# Fitting a minibinder to a helical face of KLLA0E09945p

The site on KLLA0E09945p, a Kluyveromyces protein, posed a problem of mixed chemistry. Its helices presented aromatic and aliphatic side chains among acidic and basic ones, so a binder had to cover greasy surface without stranding charges away from water. All structures and binding outcomes here were predicted by computer, and none was measured in an experiment.

Target sequence, possibly one domain of the protein: MSYESDDSSDGEPITHPTQVYQRIYEKEADSHLQERFALEREADAAEKEYLKVADEWKKKPTPNLEQRMNDLSDRCEEINENLNDANESWINSYSVAMYYKDKERRELEEDSD

Starting binder, 90 residues: MLRLFRRRSGSLRYALRALIREFIEQQRHAKEYGDPGGSAPMNEDDPEIYDNVIAFLEGAAARAEDPEDAEDIREFIEEVREAKEEVRRR

Modelled complex:
């Protein structure tokens, strides 16, 4: 076993071979999770702007406002597709990371009493 | 006129359930095919799975460089804790 005297706050030292795979998938999952939340914020902003433009359109329908609404609707659809992709990528990466973490636990229990 | 489409995977609770189901399926698959990493099967009501998810998310929040990301992740952690409490009450 590796010595546990490292006081770095950037990450845990590697003390078992499966931790390499766990950390790879954790970093991938972190990226997807952050992307998911960023996309959710973008979707909320786009929806808010769409409703604002829709309210203006109700008062005075113009081709410019209609085009703006169509553009915002297209943006919302694109964001939703990307959000679904980010969620699935996060789920896949985290589930693999959890698998390797559980594998480490089982192997350490086999080696120690 | 145009309807904003609500995302089926936009709910944090939906994403959490999908993650837990995927993890359980991976454990079952490993056990069926003799992977020594397999343990006794878990189910979706096992509070230990929620603790594992919380531990990963706490790490993700600590690793996040953007405070806004860290805060969003901490909100997700609270959702997982609420889901864990619902499971414990069954």
């Amino acid at each position: 076993m590796s010595y546990e005297s490292d006081d770095s706050s950037d990450g845990e030292p590697i003390t078992h071979p499966t931790q390499v795979y766990q950390r790879i998938y954790e970093k991938e999952a972190d990226s997807h999770l952050q992307e998911r939340f960023a996309l959710e914020r973008e979707a909320d902003a786009a929806e808010k702007e769409y409703l604002k433009v829709a309210d203006e359109w109700k008062k005075k329908p113009t081709p410019n406002l209609e085009q703006r609404m169509n553009d915002l609707s297209d943006r919302c659809e694109e964001i939703n597709e990307n959000l679904n992709d980010a969620n699935e990528s996060w789920i896949n990466s985290y589930s693999v990371a959890m698998y390797y973490k559980d594998k480490e636990r089982r192997e350490l229990e086999e080696d120690s009493d | 006129m145009l309807r904003l489409f609500r995302r089926r995977s936009g709910s944090l609770r939906y994403a959490l359930r999908a993650l837990i189901r995927e993890f359980i399926e991976q454990q079952r698959h490993a056990k069926e095919y003799g992977d020594p990493g397999g343990s006794a099967p878990m189910n979706e009501d096992d509070p230990e799975i929620y603790d594992n998810v919380i531990a990963f998310l706490e790490g993700a929040a600590a690793r996040a460089e953007d405070p806004e990301d860290a805060e969003d992740i901490r909100e997700f952690i609270e959702e997982v804790r609420e889901a864990k409490e619902e499971v414990r009450r069954r």

Each trial changed the incumbent, the best design up to that point. Changed residues always belonged to the binder, and their contact partners to the target.

## Trial 1: Gly38Tyr, Arg63Ala

Tyrosine went in place of Gly38, a loop residue grazing the target's Arg106, and alanine in place of Arg63, which formed a salt bridge from helix 2 to Asp30. The variant was predicted to bind far worse. It could not be placed reliably on the target. Losing the ion pair or crowding a flexible loop could have been responsible.

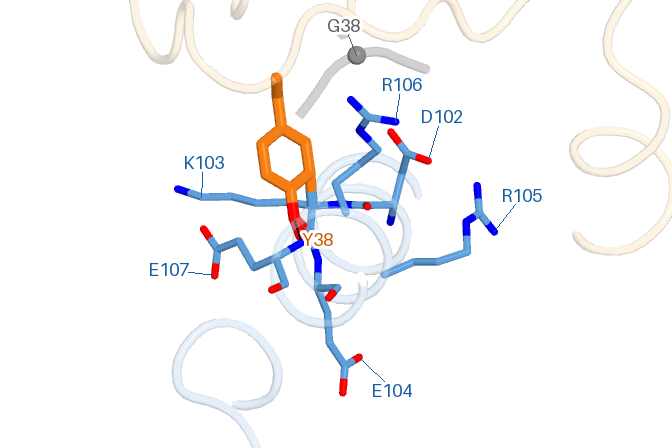
Tyrosine in place of Gly38 near the target's Asp102 and Arg106, with the old side chain gray, the new one orange and target residues blue. The close-ups each come from a single predicted structure, whose polar contacts are dashed; the description keeps to bonds found in a majority of the models.

## Trial 2: Phe56Gln, Ala64Ser

Glutamine replaced Phe56, which lay on helix 2 against the target's Glu26, Tyr94, Ala97, Met98 and Lys101. Serine replaced Ala64, a loop residue skimming Gln34. Carrying both, the binder was expected to attach far less firmly. Its position became uncertain, plausibly because an amide was a poor cover for that largely nonpolar patch.

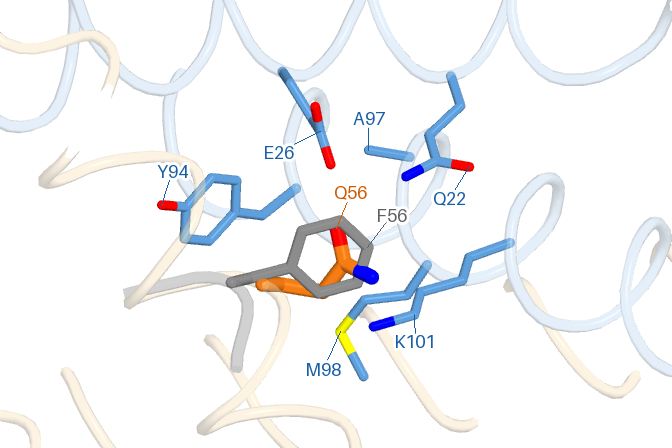
Glutamine in place of Phe56, overlaid on the earlier pose, near the target's Tyr94 and Met98.

## Trial 3: Asp35Lys, Ser39Glu, Phe56His

Lysine went in place of Asp35, which hydrogen-bonded to the target's Tyr99 and paired with Lys103. Glutamate replaced Ser39, loosely touching Asp102, Arg105 and Arg106, and histidine replaced Phe56 over the Tyr94 patch. With these changes, predicted affinity fell steeply. No dependable arrangement emerged. The charge reversal beside Lys103 and the more polar ring were both suspects.

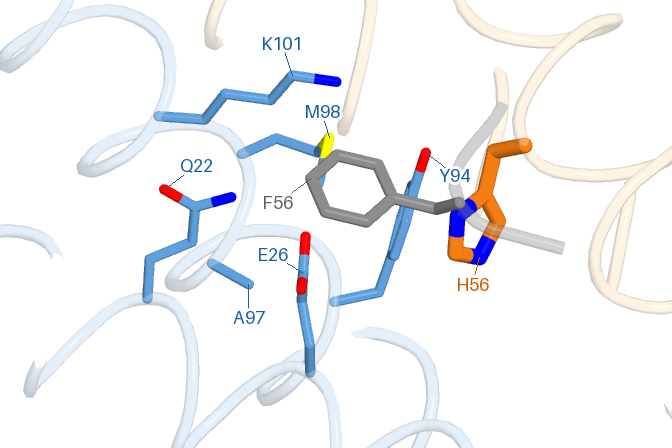
Histidine in place of Phe56, with the target's Glu26, Tyr94 and Met98.

## Trial 4: Ala18Trp, Phe56Gln, Asp69Ser

Tryptophan replaced Ala18, which brushed the target's Ile91 from helix 1, and glutamine again replaced Phe56. Serine replaced Asp69, which touched Gln34 and paired with Arg41 from helix 3. The computed effect on binding, judged against the incumbent, was a large reduction. The complex was poorly defined, as in trial 2, which cast suspicion on the shared glutamine without isolating it.

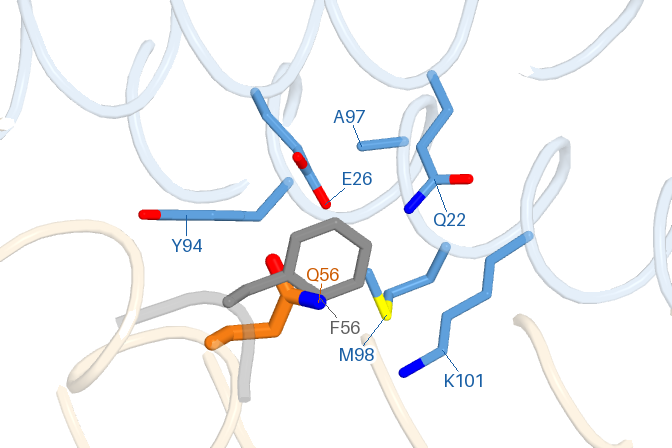
Glutamine in place of Phe56, with the target's Tyr94, Ala97 and Met98.

## Trial 5: Leu12Ala, Ala18Ser

Alanine went in place of Leu12, which rested on the target's Arg36 and Phe37 from helix 1, and serine in place of Ala18 beside Ile91. This variant was modelled as binding far worse. It found no trustworthy placement, perhaps because a methyl group left the Phe37 ring uncovered.

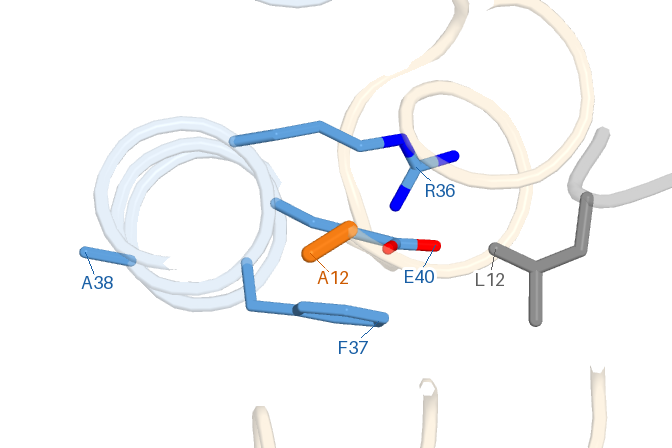
Alanine in place of Leu12, overlaid on the earlier pose, near the target's Arg36 and Phe37.

## Trial 6: Leu12Tyr, Phe56Arg, Arg63Tyr

Tyrosine replaced both Leu12, on the target's Arg36 and Phe37, and Arg63, the partner of Asp30. Arginine replaced Phe56 over Tyr94 and Met98. So altered, the binder was predicted to hold much less firmly. Its docking was unresolved. A charge facing nonpolar surface near Lys101 was probably costly, as the missing salt bridge may have been.

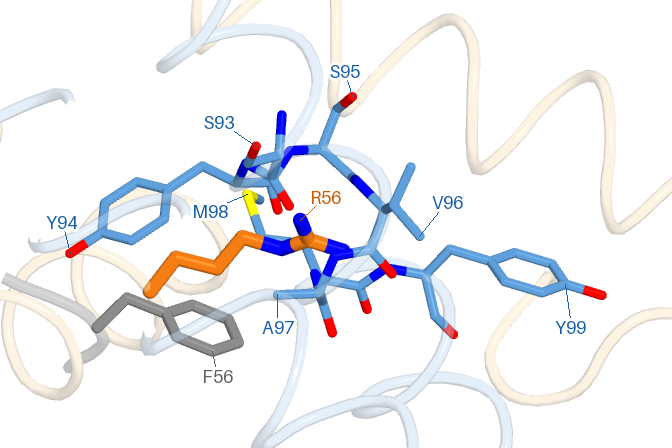
Arginine in place of Phe56, overlaid on the earlier pose, near the target's Tyr94 and Met98.

## Trial 7: Phe5Leu, Ala18Ser, Phe23Trp

Leucine replaced Phe5, a loop residue grazing the target's Asn80, and serine replaced Ala18 beside Ile91. Tryptophan replaced Phe23, which met Met98 from helix 1. Expected affinity dropped. Ser18 still brushed Ile91, but neither Leu5 nor Trp23 held a steady contact, suggesting that the extra ring bulk bought nothing.

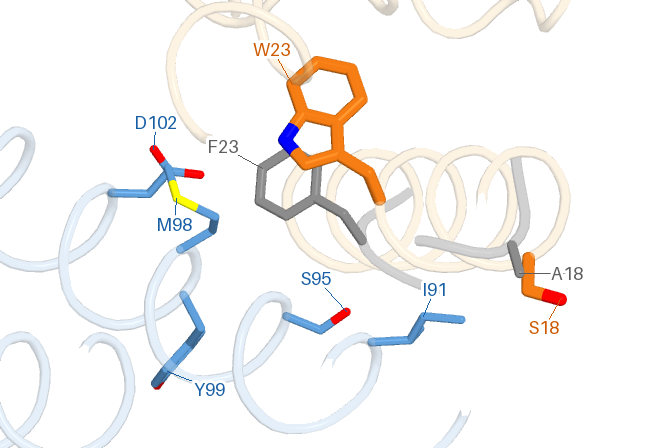
Tryptophan in place of Phe23 and serine in place of Ala18, with the target's Ile91 and Met98.

## Trial 8: Phe5Leu, Leu57Ala

Leucine again replaced Phe5 near the target's Asn80, and alanine replaced Leu57, which lightly touched Leu33, Trp90 and Tyr94 from helix 2. Against the incumbent, predicted binding was greatly reduced. The binder had no settled position. Such faint contacts hardly explained this, though Leu57 may have supported the binder's own fold.

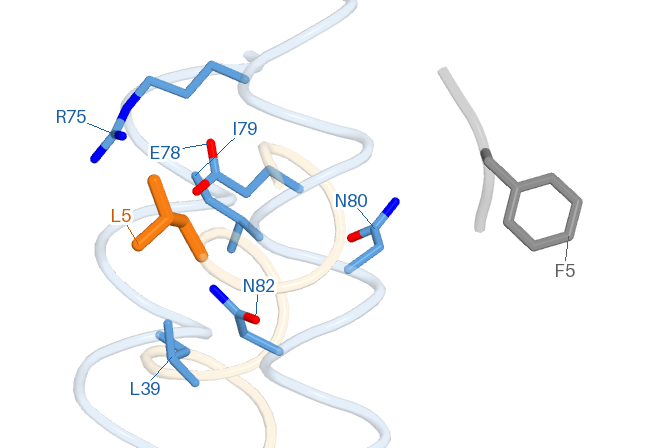
Leucine in place of Phe5, overlaid on the earlier pose, near the target's Ile79 and Asn80.

## Trial 9: Phe5Tyr, Gln26Met, Val53Ser

Tyrosine replaced Phe5 near the target's Asn80, and methionine replaced Gln26, which hydrogen-bonded to Ser95 from helix 1. Serine replaced Val53, which touched Met98 from helix 2. The variant was computed to bind far worse. No credible complex resulted, possibly because a small hydroxyl side chain made a poor neighbor for Met98.

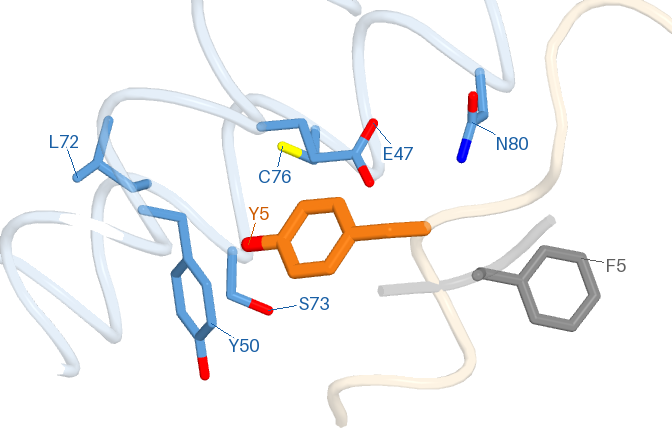
Tyrosine in place of Phe5, with the target's Glu47, Tyr50 and Asn80.

## Trial 10: Leu19Asp, Phe23Tyr, Phe56Val

Aspartate went in place of Leu19, nestled on helix 1 among the target's Trp90, Ile91, Tyr94, Ser95 and Met98. Tyrosine replaced Phe23 and valine replaced Phe56, both neighbors of Met98. Carrying these, the binder was expected to attach far less firmly. Its placement was unreliable. Burying a carboxylate was the likeliest penalty, and valine may also have been too short.

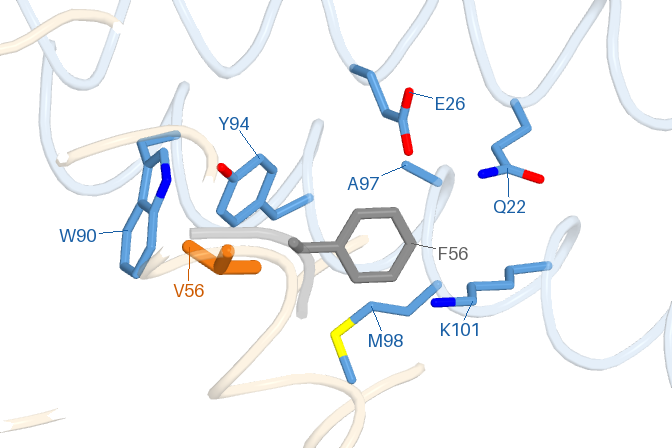
Valine in place of Phe56, overlaid on the earlier pose, near the target's Tyr94 and Met98.

## Trial 11: Ala18Trp, Gln26Ile, Phe56Ser

Tryptophan replaced Ala18 beside the target's Ile91, isoleucine replaced Gln26 at Ser95, and serine replaced Phe56 on the Tyr94 patch. Modelled affinity fell sharply. In a shifted pose, Trp18 reached Glu88 and Ile91, Ile26 touched Ser95, and Ser56 hydrogen-bonded to Tyr94. That bond apparently could not repay the lost coverage of Met98, and the binder's Leu12 also left Phe37.

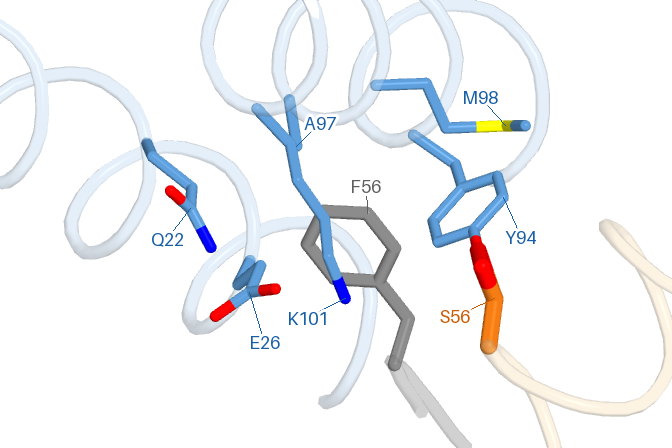
Serine in place of Phe56, with the target's Tyr94, Ala97 and Met98.

## Trial 12: Glu22Arg, Asp69Thr

Arginine went in place of Glu22, which touched the target's Ser95 from helix 1, and threonine in place of Asp69, the partner of Gln34 and Arg41. The predicted effect on binding was an improvement, and this variant became the incumbent. Arg22 paired with Glu88, hydrogen-bonded to Asn92 and lay along Ile91 and Ser95. Thr69 kept Gln34 and hydrogen-bonded to Arg41. A long positive side chain plausibly suited this acidic edge, though its share of the gain was not isolated.

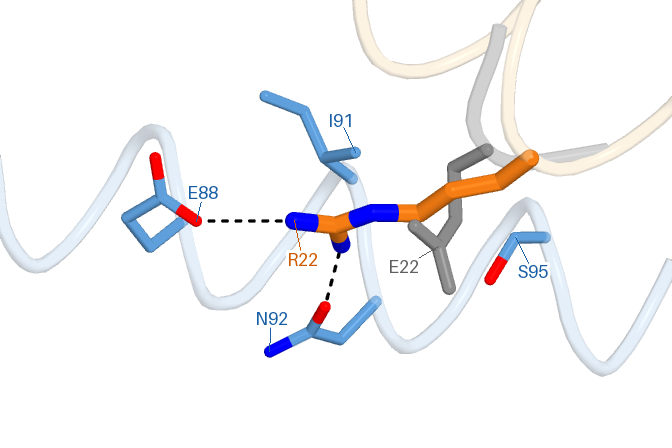
Arginine in place of Glu22, with the target's Glu88, Ile91, Asn92 and Ser95.

## Trial 13: Leu12Val, Gly37Leu

Valine replaced Leu12 on the target's Arg36 and Phe37, and leucine replaced Gly37, a loop residue by then without a steady partner. The variant was predicted to bind worse. Leu37 met Arg106 and made a backbone hydrogen bond to it, but Val12 lost steady contact. The shorter side chain probably gave up more than the loop gained.

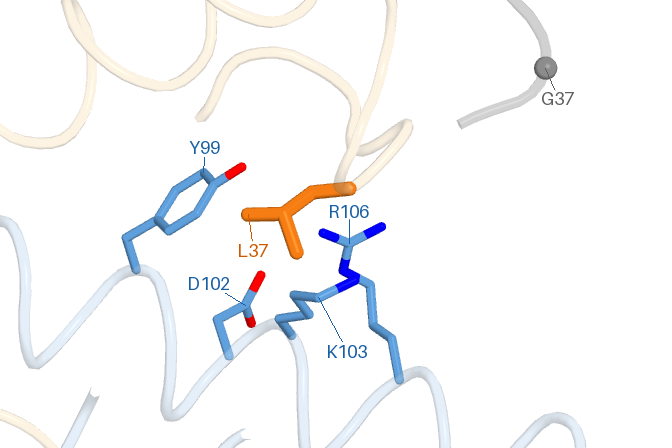
Leucine in place of Gly37, with the old binder overlaid on the new pose, near the target's Asp102 and Arg106.

## Trial 14: Leu12Tyr, Phe23Trp

Tyrosine replaced Leu12 on the target's Arg36 and Phe37, and tryptophan replaced Phe23 on Met98. With both, the binder was expected to attach less firmly. Each ring kept its predecessor's partners. Elsewhere the binder's Arg8 gained a salt bridge to Asp44, while its Gln27 lost a hydrogen bond to Asp102. The contacts gave no clear explanation.

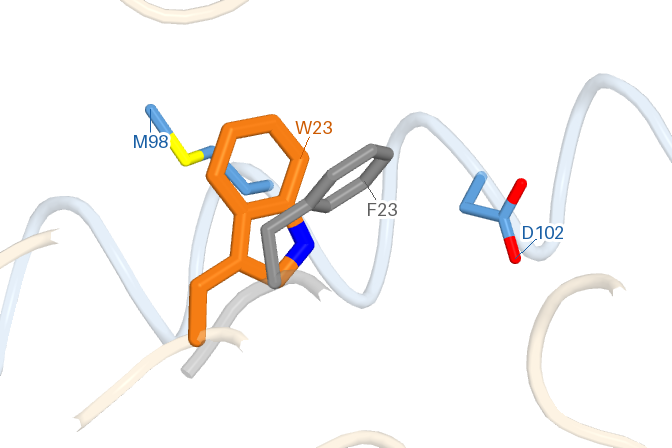
Tryptophan in place of Phe23, with the target's Met98 and Asp102.

## Trial 15: Gln26Leu, Asn52Met, Phe56Met

Leucine went in place of Gln26, then lying against the target's Ser95 and Tyr99. Methionine replaced both Asn52, which grazed Met98 from helix 2, and Phe56 on the Tyr94 patch. Predicted affinity climbed, making this the incumbent. The pose shifted: Leu26 covered Ser95, Val96 and Tyr99, Met52 met Met98 and Asp102, and Met56 held Tyr94 and Met98. Broader nonpolar coverage probably outweighed the loss of the Arg22 salt bridge and the Thr69 hydrogen bond, but no single change could be credited.

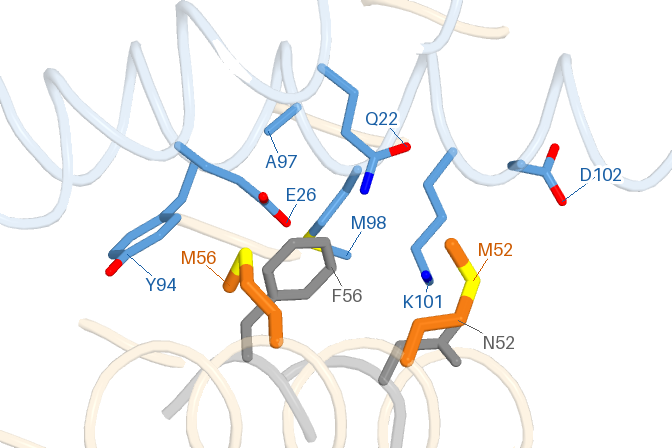
Methionines in place of Phe56 and Asn52, with the target's Tyr94, Met98 and Asp102.

## Trial 16: Leu26Ile, Phe76Met

Isoleucine replaced Leu26 on the target's Ser95, Val96 and Tyr99, and methionine replaced Phe76, which touched Trp90 from helix 3. Judged against the incumbent, computed binding was reduced. Ile26 kept the same partners and Met76 added Leu33 and Phe37, while the binder's Arg8 left Phe37. The contacts did not settle the cause, though isoleucine generally suits a helix less well than leucine.

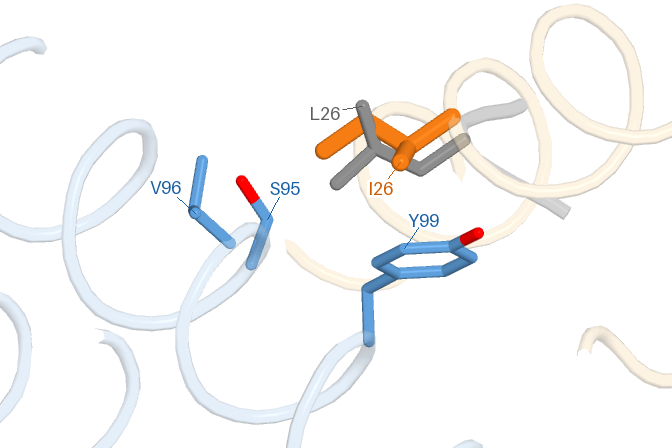
Isoleucine in place of Leu26, with the target's Ser95, Val96 and Tyr99.

## Trial 17: Phe5Tyr, Arg6Thr, Ser11Lys

Tyrosine replaced Phe5, by then resting on the target's Ala43, Glu47 and Asn80, and threonine replaced Arg6, which had no steady partner. Lysine replaced Ser11, hydrogen-bonded to Arg36 from helix 1. The variant was predicted to bind about the same and was not kept. Tyr5 and Thr6 held no lasting contact, and Lys11 only skimmed Arg36 and Asn80. Either this end contributed little, or gains such as the binder's Leu19 meeting Trp90 compensated.

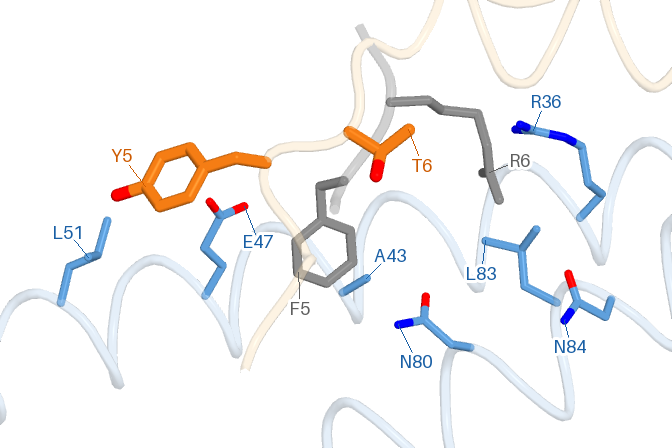
Tyrosine in place of Phe5 and threonine in place of Arg6, with the target's Ala43, Glu47 and Asn80.

## Trial 18: Leu26Phe, Ala60Ile

Phenylalanine replaced Leu26 on the target's Ser95, Val96 and Tyr99, and isoleucine replaced Ala60, which brushed Asp30 and Tyr94 from helix 2. Carrying these, the binder was expected to hold less firmly. Phe26 kept Val96 and Tyr99 but lost Ser95, while Ile60 pressed against Asp30, Leu33 and Tyr94. The ring may have fitted less well, or the isoleucine may have screened Asp30 from water.

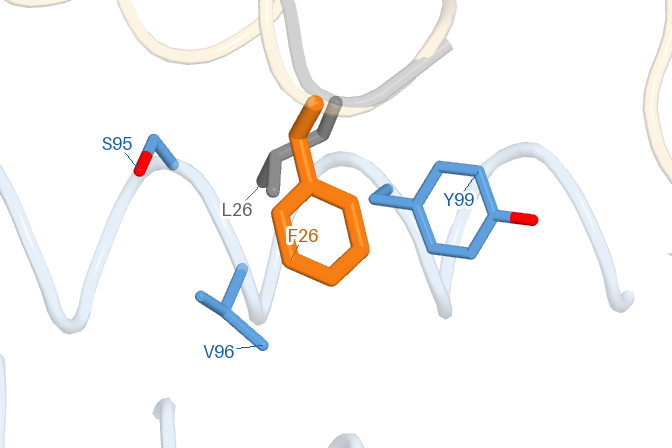
Phenylalanine in place of Leu26, with the target's Ser95, Val96 and Tyr99.

## Trial 19: Leu2Val, Glu68Asp

Valine replaced Leu2, a loop residue grazing the target's Tyr50, and aspartate replaced Glu68, which paired with Arg41 from helix 3. Predicted affinity was essentially preserved, and the incumbent stayed. Val2 had no steady contact and Asp68 scarcely reached Arg41. That salt bridge seemed dispensable, perhaps because the binder's Arg63 gained one with Glu26.

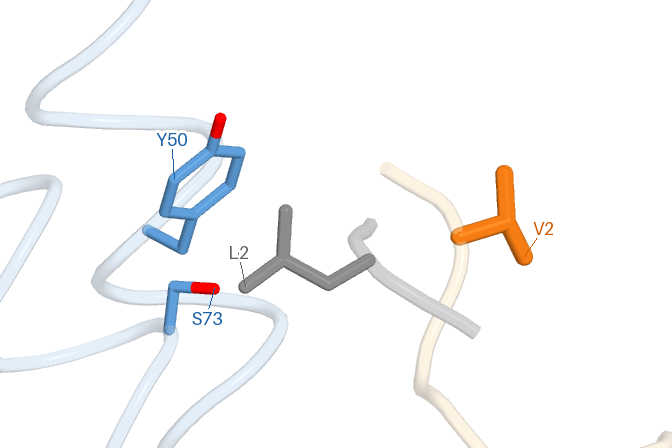
Valine in place of Leu2, with the target's Tyr50 and Ser73.

## The overall best design

The trial 15 variant finished best, carrying Arg22, Leu26, Met52, Met56 and Thr69. It was predicted to bind far better than the starting design, with a confidently modelled interface.

Final binder: MLRLFRRRSGSLRYALRALIRRFIELQRHAKEYGDPGGSAPMNEDDPEIYDMVIAMLEGAAARAEDPETAEDIREFIEEVREAKEEVRRR

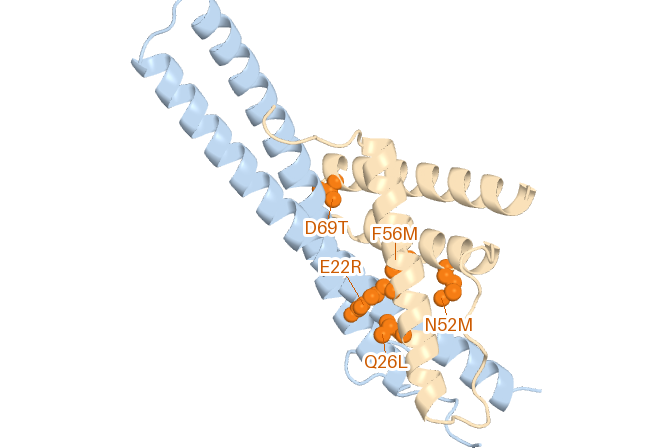
The final complex, with the target pale blue, the binder pale orange and side chains that differ from the start as orange spheres.

## What this target wants from a binder

The predictions favored nonpolar coverage of the target helix running from Trp90 to Tyr99, especially Tyr94 and Met98. The binder supplied it through Leu19, Phe23, Leu26, Met52, Val53 and Met56. Position 56 appeared to need a sizeable hydrophobic side chain, methionine or phenylalanine, since every variant with a polar, charged or short one there fared far worse. At position 26, the predictions favored the design with leucine over those with isoleucine or phenylalanine.

Alongside, the binder's Leu12, Ile73 and Phe76 covered the target's Phe37, Leu33 and Trp90, respectively. Polar partners lined the rim: binder Arg63 with target Asp30, Gln27 with Asp102, and Asp72 with Arg41. Arginine at binder position 22 arrived with a predicted gain, although its salt bridge did not persist. Binder positions 2, 5, 6, 11 and 68 looked more tolerant.

The predictions argued against a charge at binder position 19, tryptophan at 23, replacing Leu12 with a shorter or aromatic residue, and removing Arg63. Because every trial combined changes, these preferences remained inferences, best supported where several variants agreed.